Side-chain edits in a nanobody modelled against a gamma-glutamylcyclotransferase family protein

The target was a gamma-glutamylcyclotransferase family protein from Arcobacteraceae.

Target sequence: MKYYLFVYGSMKKDFINHNRLINEKFIGNAISKNKYNMYPDSLYLFPYAIENEKIHHLKGELYILENSNIKDIDLFEGVPDFYYRKLIPVICNEVEINAYIYFRAFNNPNSFENQLQIDYWKKDFENFGVKLGEIFNIIKR

Starting nanobody (the binder), numbered sequentially along the chain: DVQLQASGGGSVQAGGSLRLSCVASQNIVFDYLMGWYRQVPGSQRERVALIKHDSISYAGSVEGRFTISRDNAKNSIYLQMNNLKPEDSAVYYCRATDSGDYWGQGTQVTVSS

Backbone model:
């Protein structure tokens, strides 16, 4: 059985980790049917979605995994200790499709209250994060 | 291929402190999910602490007593363990995950009453 994957962050087309989906089938832009929330990490290198904060319909991309084992993406996401994988309904091309999403596994929403809440991960965020990493000498050039 | 070298274990009395170190063979400690796990014989490995970028998570049993940290220039992560208890006795492993799943050889921590 093939897996539908909804990605909202660094694996999206033209983002830093998209290489993990380069051989998979892009279906279209998609929006989560239910509400969640999303924050950038403090260095703006990637976002993370929070399941129990019902704030926004998340915007992202829908893929069919034709060549990848979902377990390899689980490893990259640090499942189950860093993120967990869950089926959610997403709307893509006006059709509801059940797709996997990765949610942050930490149950400490109060540590996120002062961060920017977002529904869409923009390239400008990632570009800012790369520049911050270079300034702080955290990212190799 | 990533290699991880853990060190800093030893014997200490309850209430004492130890600092574990893990050195990676490559400059990965910022970008990979890095962590400390522990295992007593006959049990599954237990997550202790995780770090990726600025995101940090602790197991509830160690929160407030243990601190994970990172030094990118030294390709290293650390685990500062304070107020140690006999139940903290275990082999501690560092772990790095990204495309692969890499484990250090472990370092023994023994906490006596």
């Amino acid at each position: 059985m093939k897996y539908y994957l909804f990605v909202y962050g660094s694996m999206k087309k033209d983002f830093i980790n998209h290489n993990r989906l380069i051989n998979e089938k892009f279906i279209g832009n998609a929006i989560s049917k239910n509400k969640y929330n999303m924050y950038p990490d403090s260095l703006y290198l990637f976002p993370y979605a929070i399941e129990n904060e019902k704030i926004h319909h998340l915007k992202g991309e829908l893929y069919i995994l034709e060549n990848s084992n979902i377990k390899d993406i689980d490893l990259f996401e640090g499942v189950p200790d860093f993120y967990y994988r869950k089926l959610i309904p997403v709307i893509c091309n006006e059709v509801e499709i059940n797709a996997y999403i990765y949610f942050r596994a930490f149950n400490n929403p109060n540590s996120f209250e002062n961060q920017l809440q977002i529904d869409y991960w923009k390239k400008d965020f990632e570009n800012f994060g790369v520049k911050l990493g270079e300034i702080f000498n955290i990212i190799k050039r | 291929d990533v290699q991880l070298q853990a060190s800093g274990g030893g014997s200490v009395q309850a209430g004492g402190s130890l600092r574990l170190s893990c050195v990676a063979s490559q400059n990965i400690v910022f970008d990979y999910l890095m962590g400390w796990y522990r295992q007593v014989p006959g049990s599954q490995r237990e997550r202790v602490a995780l770090i990726k970028h600025d995101s940090i998570s602790y197991a509830g049993s160690v929160e407030g007593r243990f601190t994970i940290s990172r030094d990118n220039a030294k390709n290293s992560i650390y685990l500062q363990m304070n107020n140690l208890k006999p139940e903290d006795s275990a082999v501690y492993y560092c772990r790095a995950t990204d495309s692969g799943d890499y484990w250090g050889q472990g370092t023994q921590v023994t906490v006596s009453s």

All structures were computer models, and every effect on binding was predicted from them rather than measured.

Step 1. The edit p.His53Gly removed a CDR2 side chain that had rested against Leu45 and Phe46 in a target loop. The variant was predicted to be a stronger binder than the starting nanobody and became the working design. Gly53 only grazed the target, but the pose shifted. The backbones of binder Asp54 and Ser55 now formed hydrogen bonds to target Asp41, and that of binder Ile56 to target Arg104, while binder Ser57 lost its contact with target Phe106. Glycine takes little room and permits unusual backbone angles, which probably let CDR2 settle where its main chain could bond to the target.

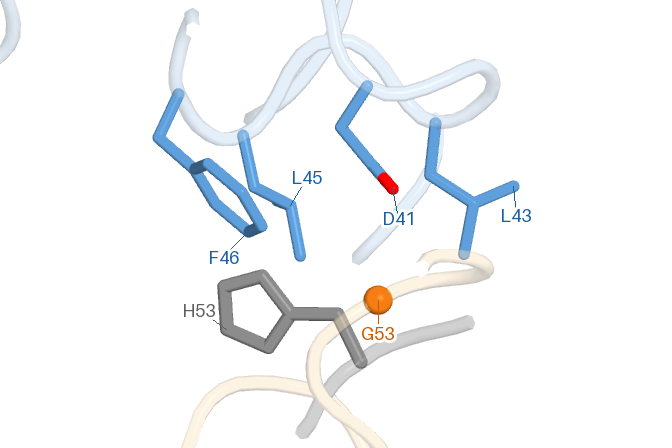
Close-up of p.His53Gly by target Asp41, Leu43, Leu45 and Phe46, with the old side chain in gray, the new residue in orange and target residues in blue. Dashes in these pictures mark polar contacts in a single prediction; the text counts only contacts that most of the models share.

Step 2. The edit p.Gly53Leu placed a hydrophobic side chain where glycine had skimmed target Asp41, Leu43, Leu45 and Phe46. Predicted binding was greatly reduced, and Gly53 was kept. Leucine lay against Asp41, Leu45 and Phe46, binder Ser55 bonded to target Arg104, and binder Ser57 regained target Phe106. However, the backbone hydrogen bonds acquired in step 1 all disappeared. Like histidine, leucine seemed to gain local packing at the expense of a more valuable fit of the main chain.

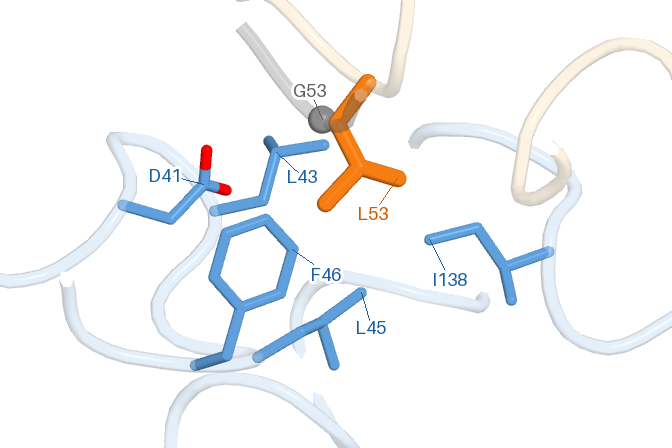
The p.Gly53Leu site with target Asp41, Leu43, Leu45, Phe46 and Ile138.

Step 3. The edits p.Ala59Leu + p.Gly100Trp enlarged two peripheral binder residues: Ala59 in CDR2 had brushed target Asn107, and Gly100 in CDR3 had brushed target Leu75. Computed affinity turned out lower, and neither edit was retained. Leu59 found no lasting partner, and Trp100 still only grazed Leu75. Binder Ser57 gained a hydrogen bond to target Arg104, but binder Thr97 lost its packing on Leu75. The added bulk apparently buried little surface, although the loss could not be assigned to either edit.

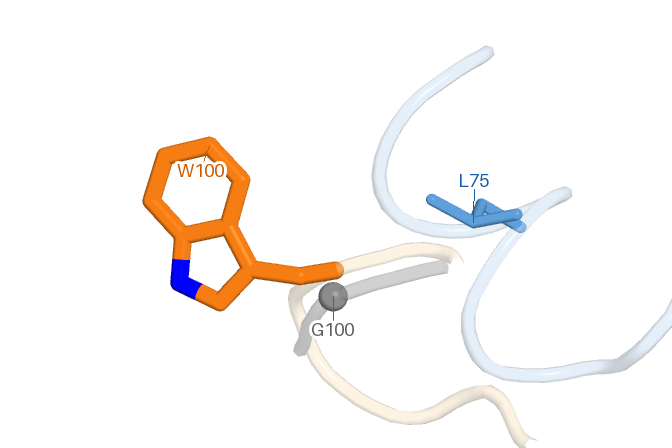
The p.Gly100Trp site beside target Leu75.

Step 4. The edit p.Asp101Met replaced an acidic CDR3 residue that lay against Leu75 in a target helix. The variant was expected to bind more weakly than the working design and was set aside. Methionine packed on the same leucine, with no other change in contacts. A hydrophobic side chain might seem the better partner for leucine, and the contacts did not explain the decline.

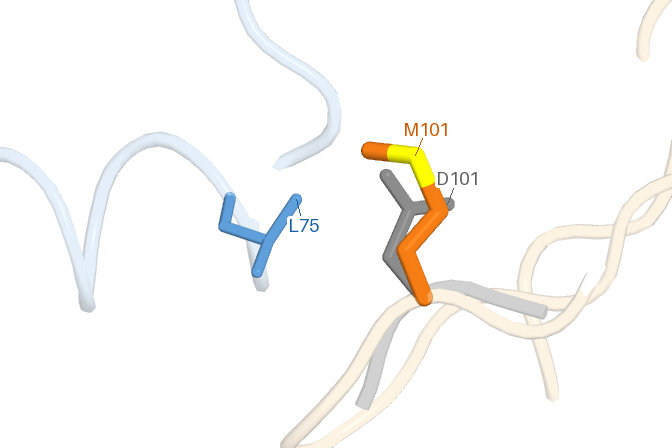
The p.Asp101Met site beside target Leu75.

Step 5. The edit p.Ser55Asp altered a CDR2 serine that had hydrogen-bonded to target Asp41 through both its backbone and its hydroxyl. The variant was predicted to associate far less readily than the working design, and Ser55 stayed. It could not be placed on the target with confidence, so its contacts were unknown. Aspartate would plausibly have removed a hydrogen-bond donor and set a negative charge against that of Asp41.

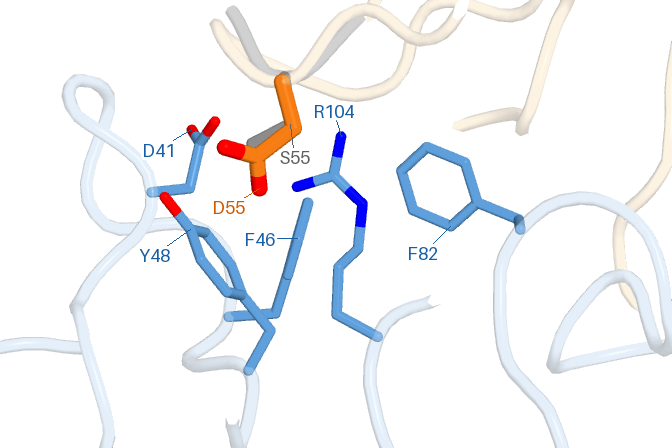
The p.Ser55Asp variant laid onto the earlier design's pose, with target Asp41, Phe46, Tyr48, Phe82 and Arg104.

Step 6. The edit p.Ser55Arg put a long, positively charged side chain at the same position, in place of the hydroxyl bonded to target Asp41. The models predicted a much inferior binder, and the edit was dropped. Again no reliable pose emerged. Since both charges fared badly, repulsion from Asp41 could not be the whole explanation. The site more likely required a small, neutral hydrogen-bonding group.

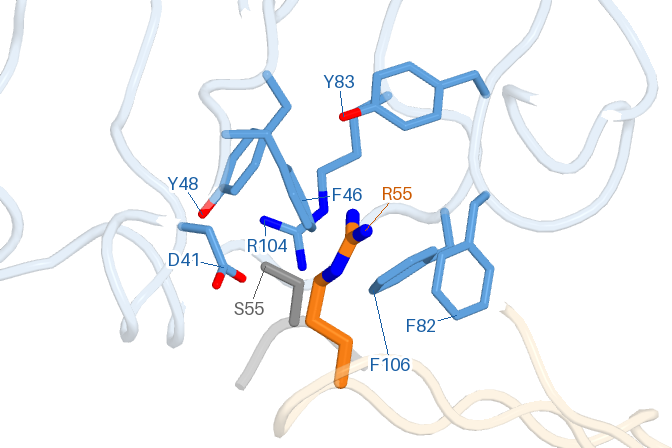
The p.Ser55Arg site with target Asp41, Phe46, Tyr48, Phe82, Tyr83, Arg104 and Phe106.

Step 7. The edits p.Lys52Ile + p.Ser57Ile both fell in CDR2. Binder Lys52 had packed against target Phe46 and Phe82, while Ser57 had lightly touched target Asp81, Phe82 and Arg104. The variant was a far weaker predicted binder than the working design and was not carried forward. Its position on the target was uncertain. Branched isoleucine may have lacked the reach of lysine along the aromatic rings, or crowded the space around position 57, but the two effects were not separated.

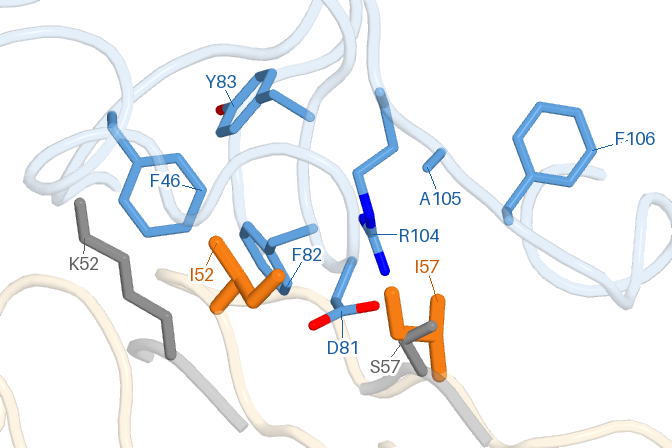
The p.Lys52Ile + p.Ser57Ile variant laid onto the earlier design's pose, with target Phe46, Asp81, Phe82, Arg104 and Phe106.

Step 8. The edits p.Leu33Ile + p.Leu50Ile changed side-chain shape without changing size. Binder Leu33 in CDR1 had contacted target Phe82, and Leu50 in CDR2 had contacted target Asp81 and Phe82. Predicted binding was enhanced, and both edits entered the working design. Ile33 now reached target Glu77 as well as Phe82, while Ile50 kept the same partners. Target Asp81 gained packing from binder Tyr37 and a salt bridge with binder Arg95, and the backbones of binder Asp98 and target Phe76 formed a hydrogen bond. Branching nearer the main chain may have seated this face more snugly, though the step did not show which edit mattered.

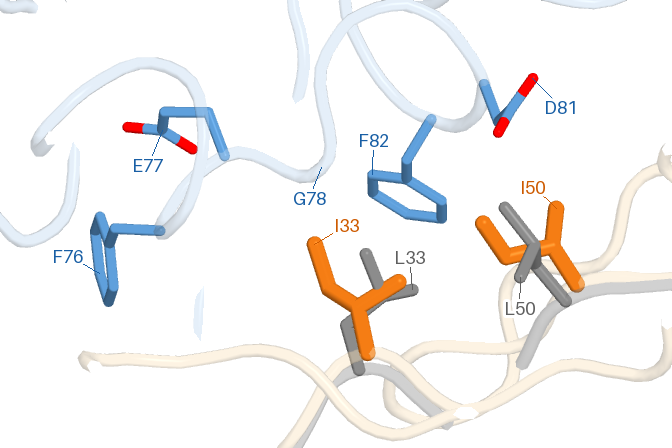
The p.Leu33Ile + p.Leu50Ile sites with target Phe76, Glu77, Gly78, Asp81 and Phe82.

Step 9. In p.Phe30Leu + p.Ser55His, the first edit replaced a CDR1 ring that lay on target Leu43, Leu45, Gly133 and Phe136. The second replaced the serine that bonded to target Asp41 and packed on target Phe82. Computed affinity turned out much lower, and both were discarded. Leu30 retained only Leu45. His55 hydrogen-bonded to target Asp41, Arg104 and Asn108 and pressed against the surrounding aromatic residues. Yet the backbone bonds from binder positions 55 and 56 were lost, as was the contact of binder Asp54 with target Leu43, and Asp54 lay close to the like charge of Asp41. This fitted a need for a small residue at 55, although Leu30 may have contributed.

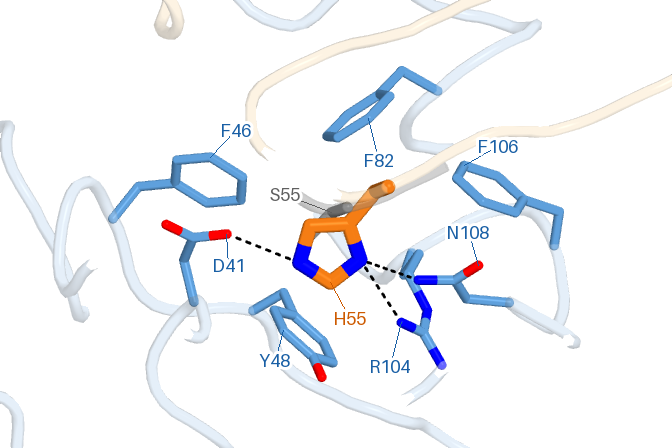
The p.Ser55His site with target Asp41, Phe46, Tyr48, Phe82, Arg104, Phe106 and Asn108.

Step 10. The edits p.Phe30Gly + p.Asp31Gln altered adjacent CDR1 residues. Binder Phe30 had covered target Leu43, Leu45, Gly133 and Phe136, whereas Asp31 had no consistent partner. The variant was predicted to bind more strongly and became the working design. Gly30 only brushed target Ile138, but Gln31 packed on that residue and hydrogen-bonded to its backbone. Binder framework residue Asn72 also packed on Ile138 and bonded to the backbone of target Phe136, and binder Thr97 bonded to the backbone of target Leu75. Removing the ring may have opened access to the target's C-terminal segment, where a neutral amide could donate a hydrogen bond as aspartate could not. The gain belonged to the pair of edits.

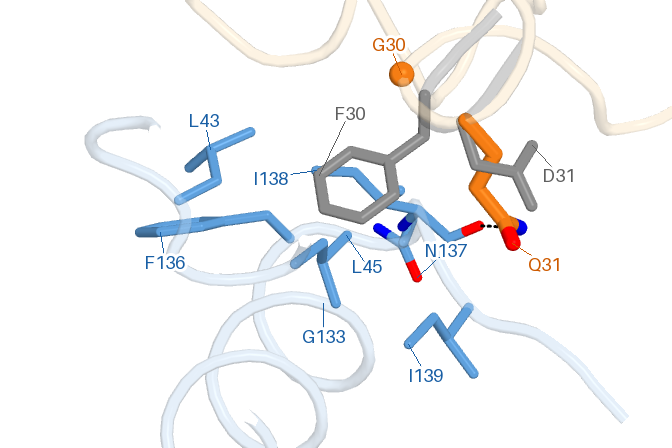
The p.Phe30Gly + p.Asp31Gln sites with target Leu43, Leu45, Phe136, Asn137, Ile138 and Ile139.

Step 11. The edits p.Val29Tyr + p.Thr97Tyr introduced aromatic rings into CDR1 and CDR3. Binder Val29 had grazed target Ile138, and Thr97 had packed on target Leu75 while bonding to its backbone. The variant was expected to associate far less readily than the working design and was not kept. Tyr29 spread over target Ile138, Ile139 and Lys140, while binder Asn27 lost Lys140 and binder Gln31 left Ile138 for target Ile16. Tyr97 contacted target Leu75 and Gly78 without the hydrogen bond. New polar contacts, from binder Arg47 to target Asp81 and from the binder Asp98 backbone to target Arg20, evidently did not compensate. The rings seemed to displace well-fitted interactions, with the share of each unknown.

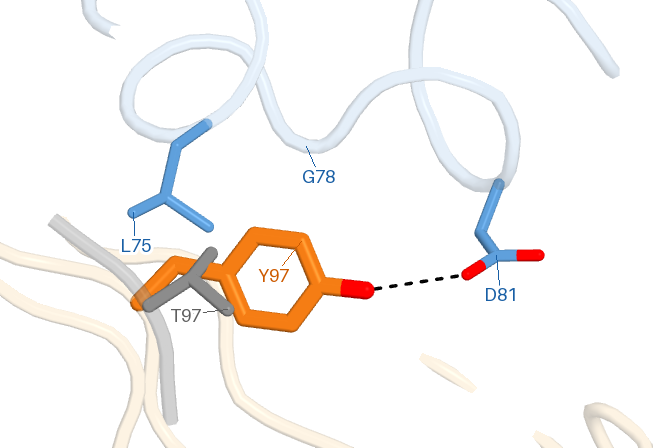
The p.Thr97Tyr site with target Leu75, Gly78 and Asp81.

Step 12. The edits p.Gln31Asp + p.Gly53Phe replaced the binder glutamine anchored on target Ile138 and the glycine that skimmed target Asp41, Leu43 and Phe46. The prediction was a markedly inferior binder, so the working design stood. Asp31 again had no stable partner. Phe53 packed on target Leu45, Phe46, Ile138 and Ile139, but binder Asn27, Ile33 and Arg47 lost contact with target Lys140, Glu77 and Phe106, respectively, although Arg47 gained a salt bridge to target Asp81. Losing the glutamine anchor and adding bulk at 53 were both plausible causes.

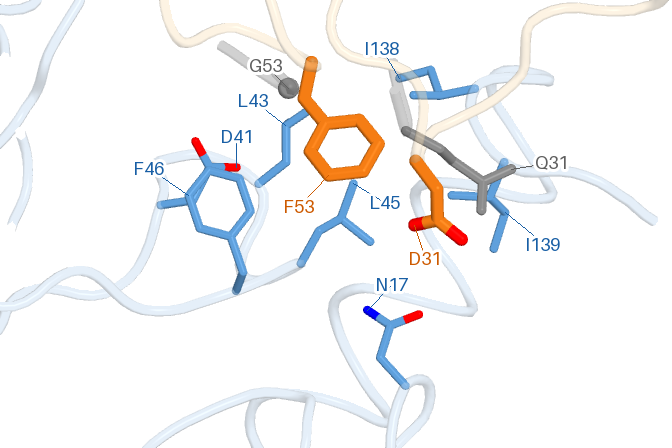
The p.Gln31Asp + p.Gly53Phe sites with target Asp41, Leu43, Leu45, Phe46, Ile138 and Ile139.

Step 13. The edits p.Asp54Asn + p.Ile56Leu were conservative changes in CDR2. Binder Asp54 had hydrogen-bonded to target Asp41 through its backbone and to target Ser42 through its side chain, and had packed on target Leu43. The Ile56 backbone had bonded to target Arg104. The variant was a far weaker predicted binder than the working design, and neither edit was adopted. Asn54 preserved the contacts of aspartate, but Leu56 lost the Arg104 bond and only brushed target Phe106. Binder Arg47 traded Phe106 for a salt bridge to target Asp81, and binder Ser99 lost its bond to target Arg20. Altered branching at 56 may have disturbed the backbone, though an effect of the lost charge at 54 was not excluded.

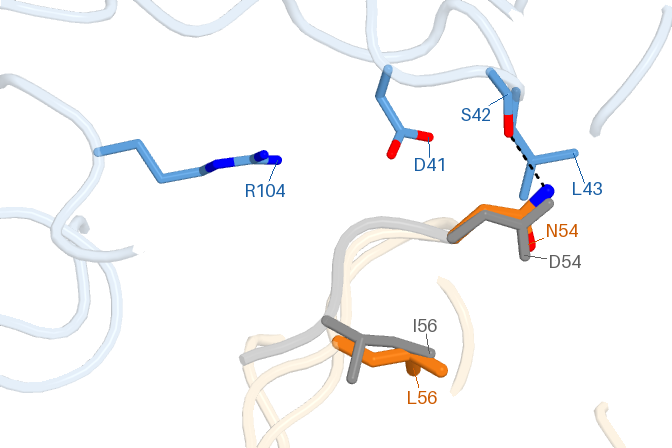
The p.Asp54Asn + p.Ile56Leu sites with target Asp41, Ser42, Leu43 and Arg104.

Step 14. The edit p.Ile50Leu restored the original residue at a CDR2 position packed against target Asp81 and Phe82. Predicted binding was sharply reduced, and Ile50 remained. Leucine touched the same residues, but the surrounding contacts changed. Binder Ser55 left target Phe82 and bonded to target Arg104, the binder Ile56 backbone lost Arg104, and binder Arg47 lost target Phe106. This reversion isolated one edit from step 8 and showed that Ile50 mattered in the working design, probably by positioning the rest of CDR2.

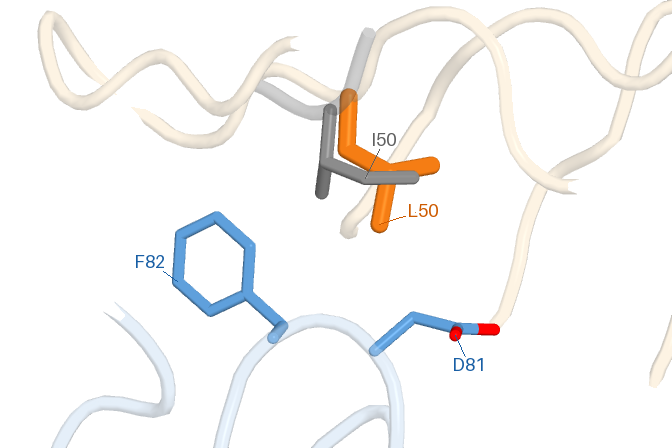
The p.Ile50Leu site with target Asp81 and Phe82.

Step 15. The edit p.Ser99Ile replaced a CDR3 serine that had hydrogen-bonded to Arg20 in a target helix. Computed affinity turned out far lower, and the edit was rejected. The models gave no dependable binding arrangement, so the cause was uncertain. Isoleucine has no hydroxyl and would presumably have placed nonpolar bulk beside the charged tip of the arginine.

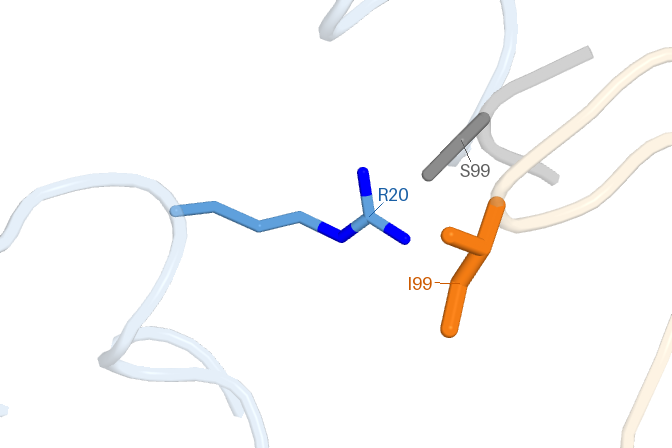
The p.Ser99Ile site beside target Arg20.

Step 16. The edit p.Thr97Ile kept a branched side chain in CDR3 but removed the hydroxyl from a residue that packed on target Leu75 and bonded to its backbone. The variant was predicted to bind much more weakly, and Thr97 was kept. Ile97 retained the packing without the bond. Binder Gln31 moved from target Ile138 to Ile139 and binder Ile33 lost target Glu77, while binder Asn27 gained a bond to the backbone of target Asn137. Together with step 11, this suggested that the small hydroxyl-bearing threonine helped to fix the binder's overall position.

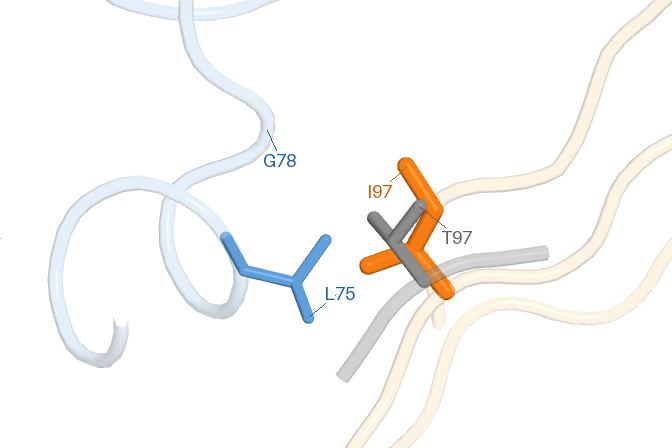
The p.Thr97Ile site with target Leu75 and Gly78.

The best design was that of step 10, carrying p.Phe30Gly + p.Asp31Gln + p.Leu33Ile + p.Leu50Ile + p.His53Gly. Its interface was modelled with confidence, and it was predicted to bind far better than the starting nanobody.

Final sequence: DVQLQASGGGSVQAGGSLRLSCVASQNIVGQYIMGWYRQVPGSQRERVAIIKGDSISYAGSVEGRFTISRDNAKNSIYLQMNNLKPEDSAVYYCRATDSGDYWGQGTQVTVSS

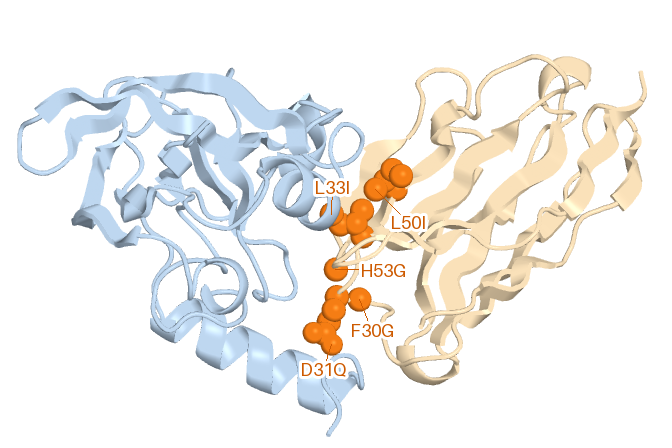
The whole final complex, with the target in pale blue, the binder in pale orange and the side chains that differ from the start as orange spheres.

Overall, the predictions favored a binder that fitted closely enough to form hydrogen bonds involving the main chain of either partner. In CDR2, they favored glycine at 53 and a small hydroxyl at 55, with binder Asp54, Ser55 and Ile56 engaging target Asp41, Ser42 and Arg104. Around target Asp81 and Phe82, they favored isoleucine at 50, accompanied by binder Ile33 and Lys52 for packing and by Tyr37 and Arg95 as polar partners for the aspartate. In CDR3, small hydroxyl-bearing residues were preferred at 97, against the backbone of target Leu75, and at 99, against target Arg20, which also formed a salt bridge with binder Asp98. Aspartate was preferred to methionine at 101. At target Ile138, the favored combination was glycine at 30 with glutamine at 31, supported by binder Asn72.

The predictions argued against bulk at binder position 53, larger or charged residues at 55, and hydrophobic replacements for the hydroxyls at 97 and 99. They also cautioned against treating leucine and isoleucine as interchangeable, and against adding side-chain contacts at the cost of backbone hydrogen bonds.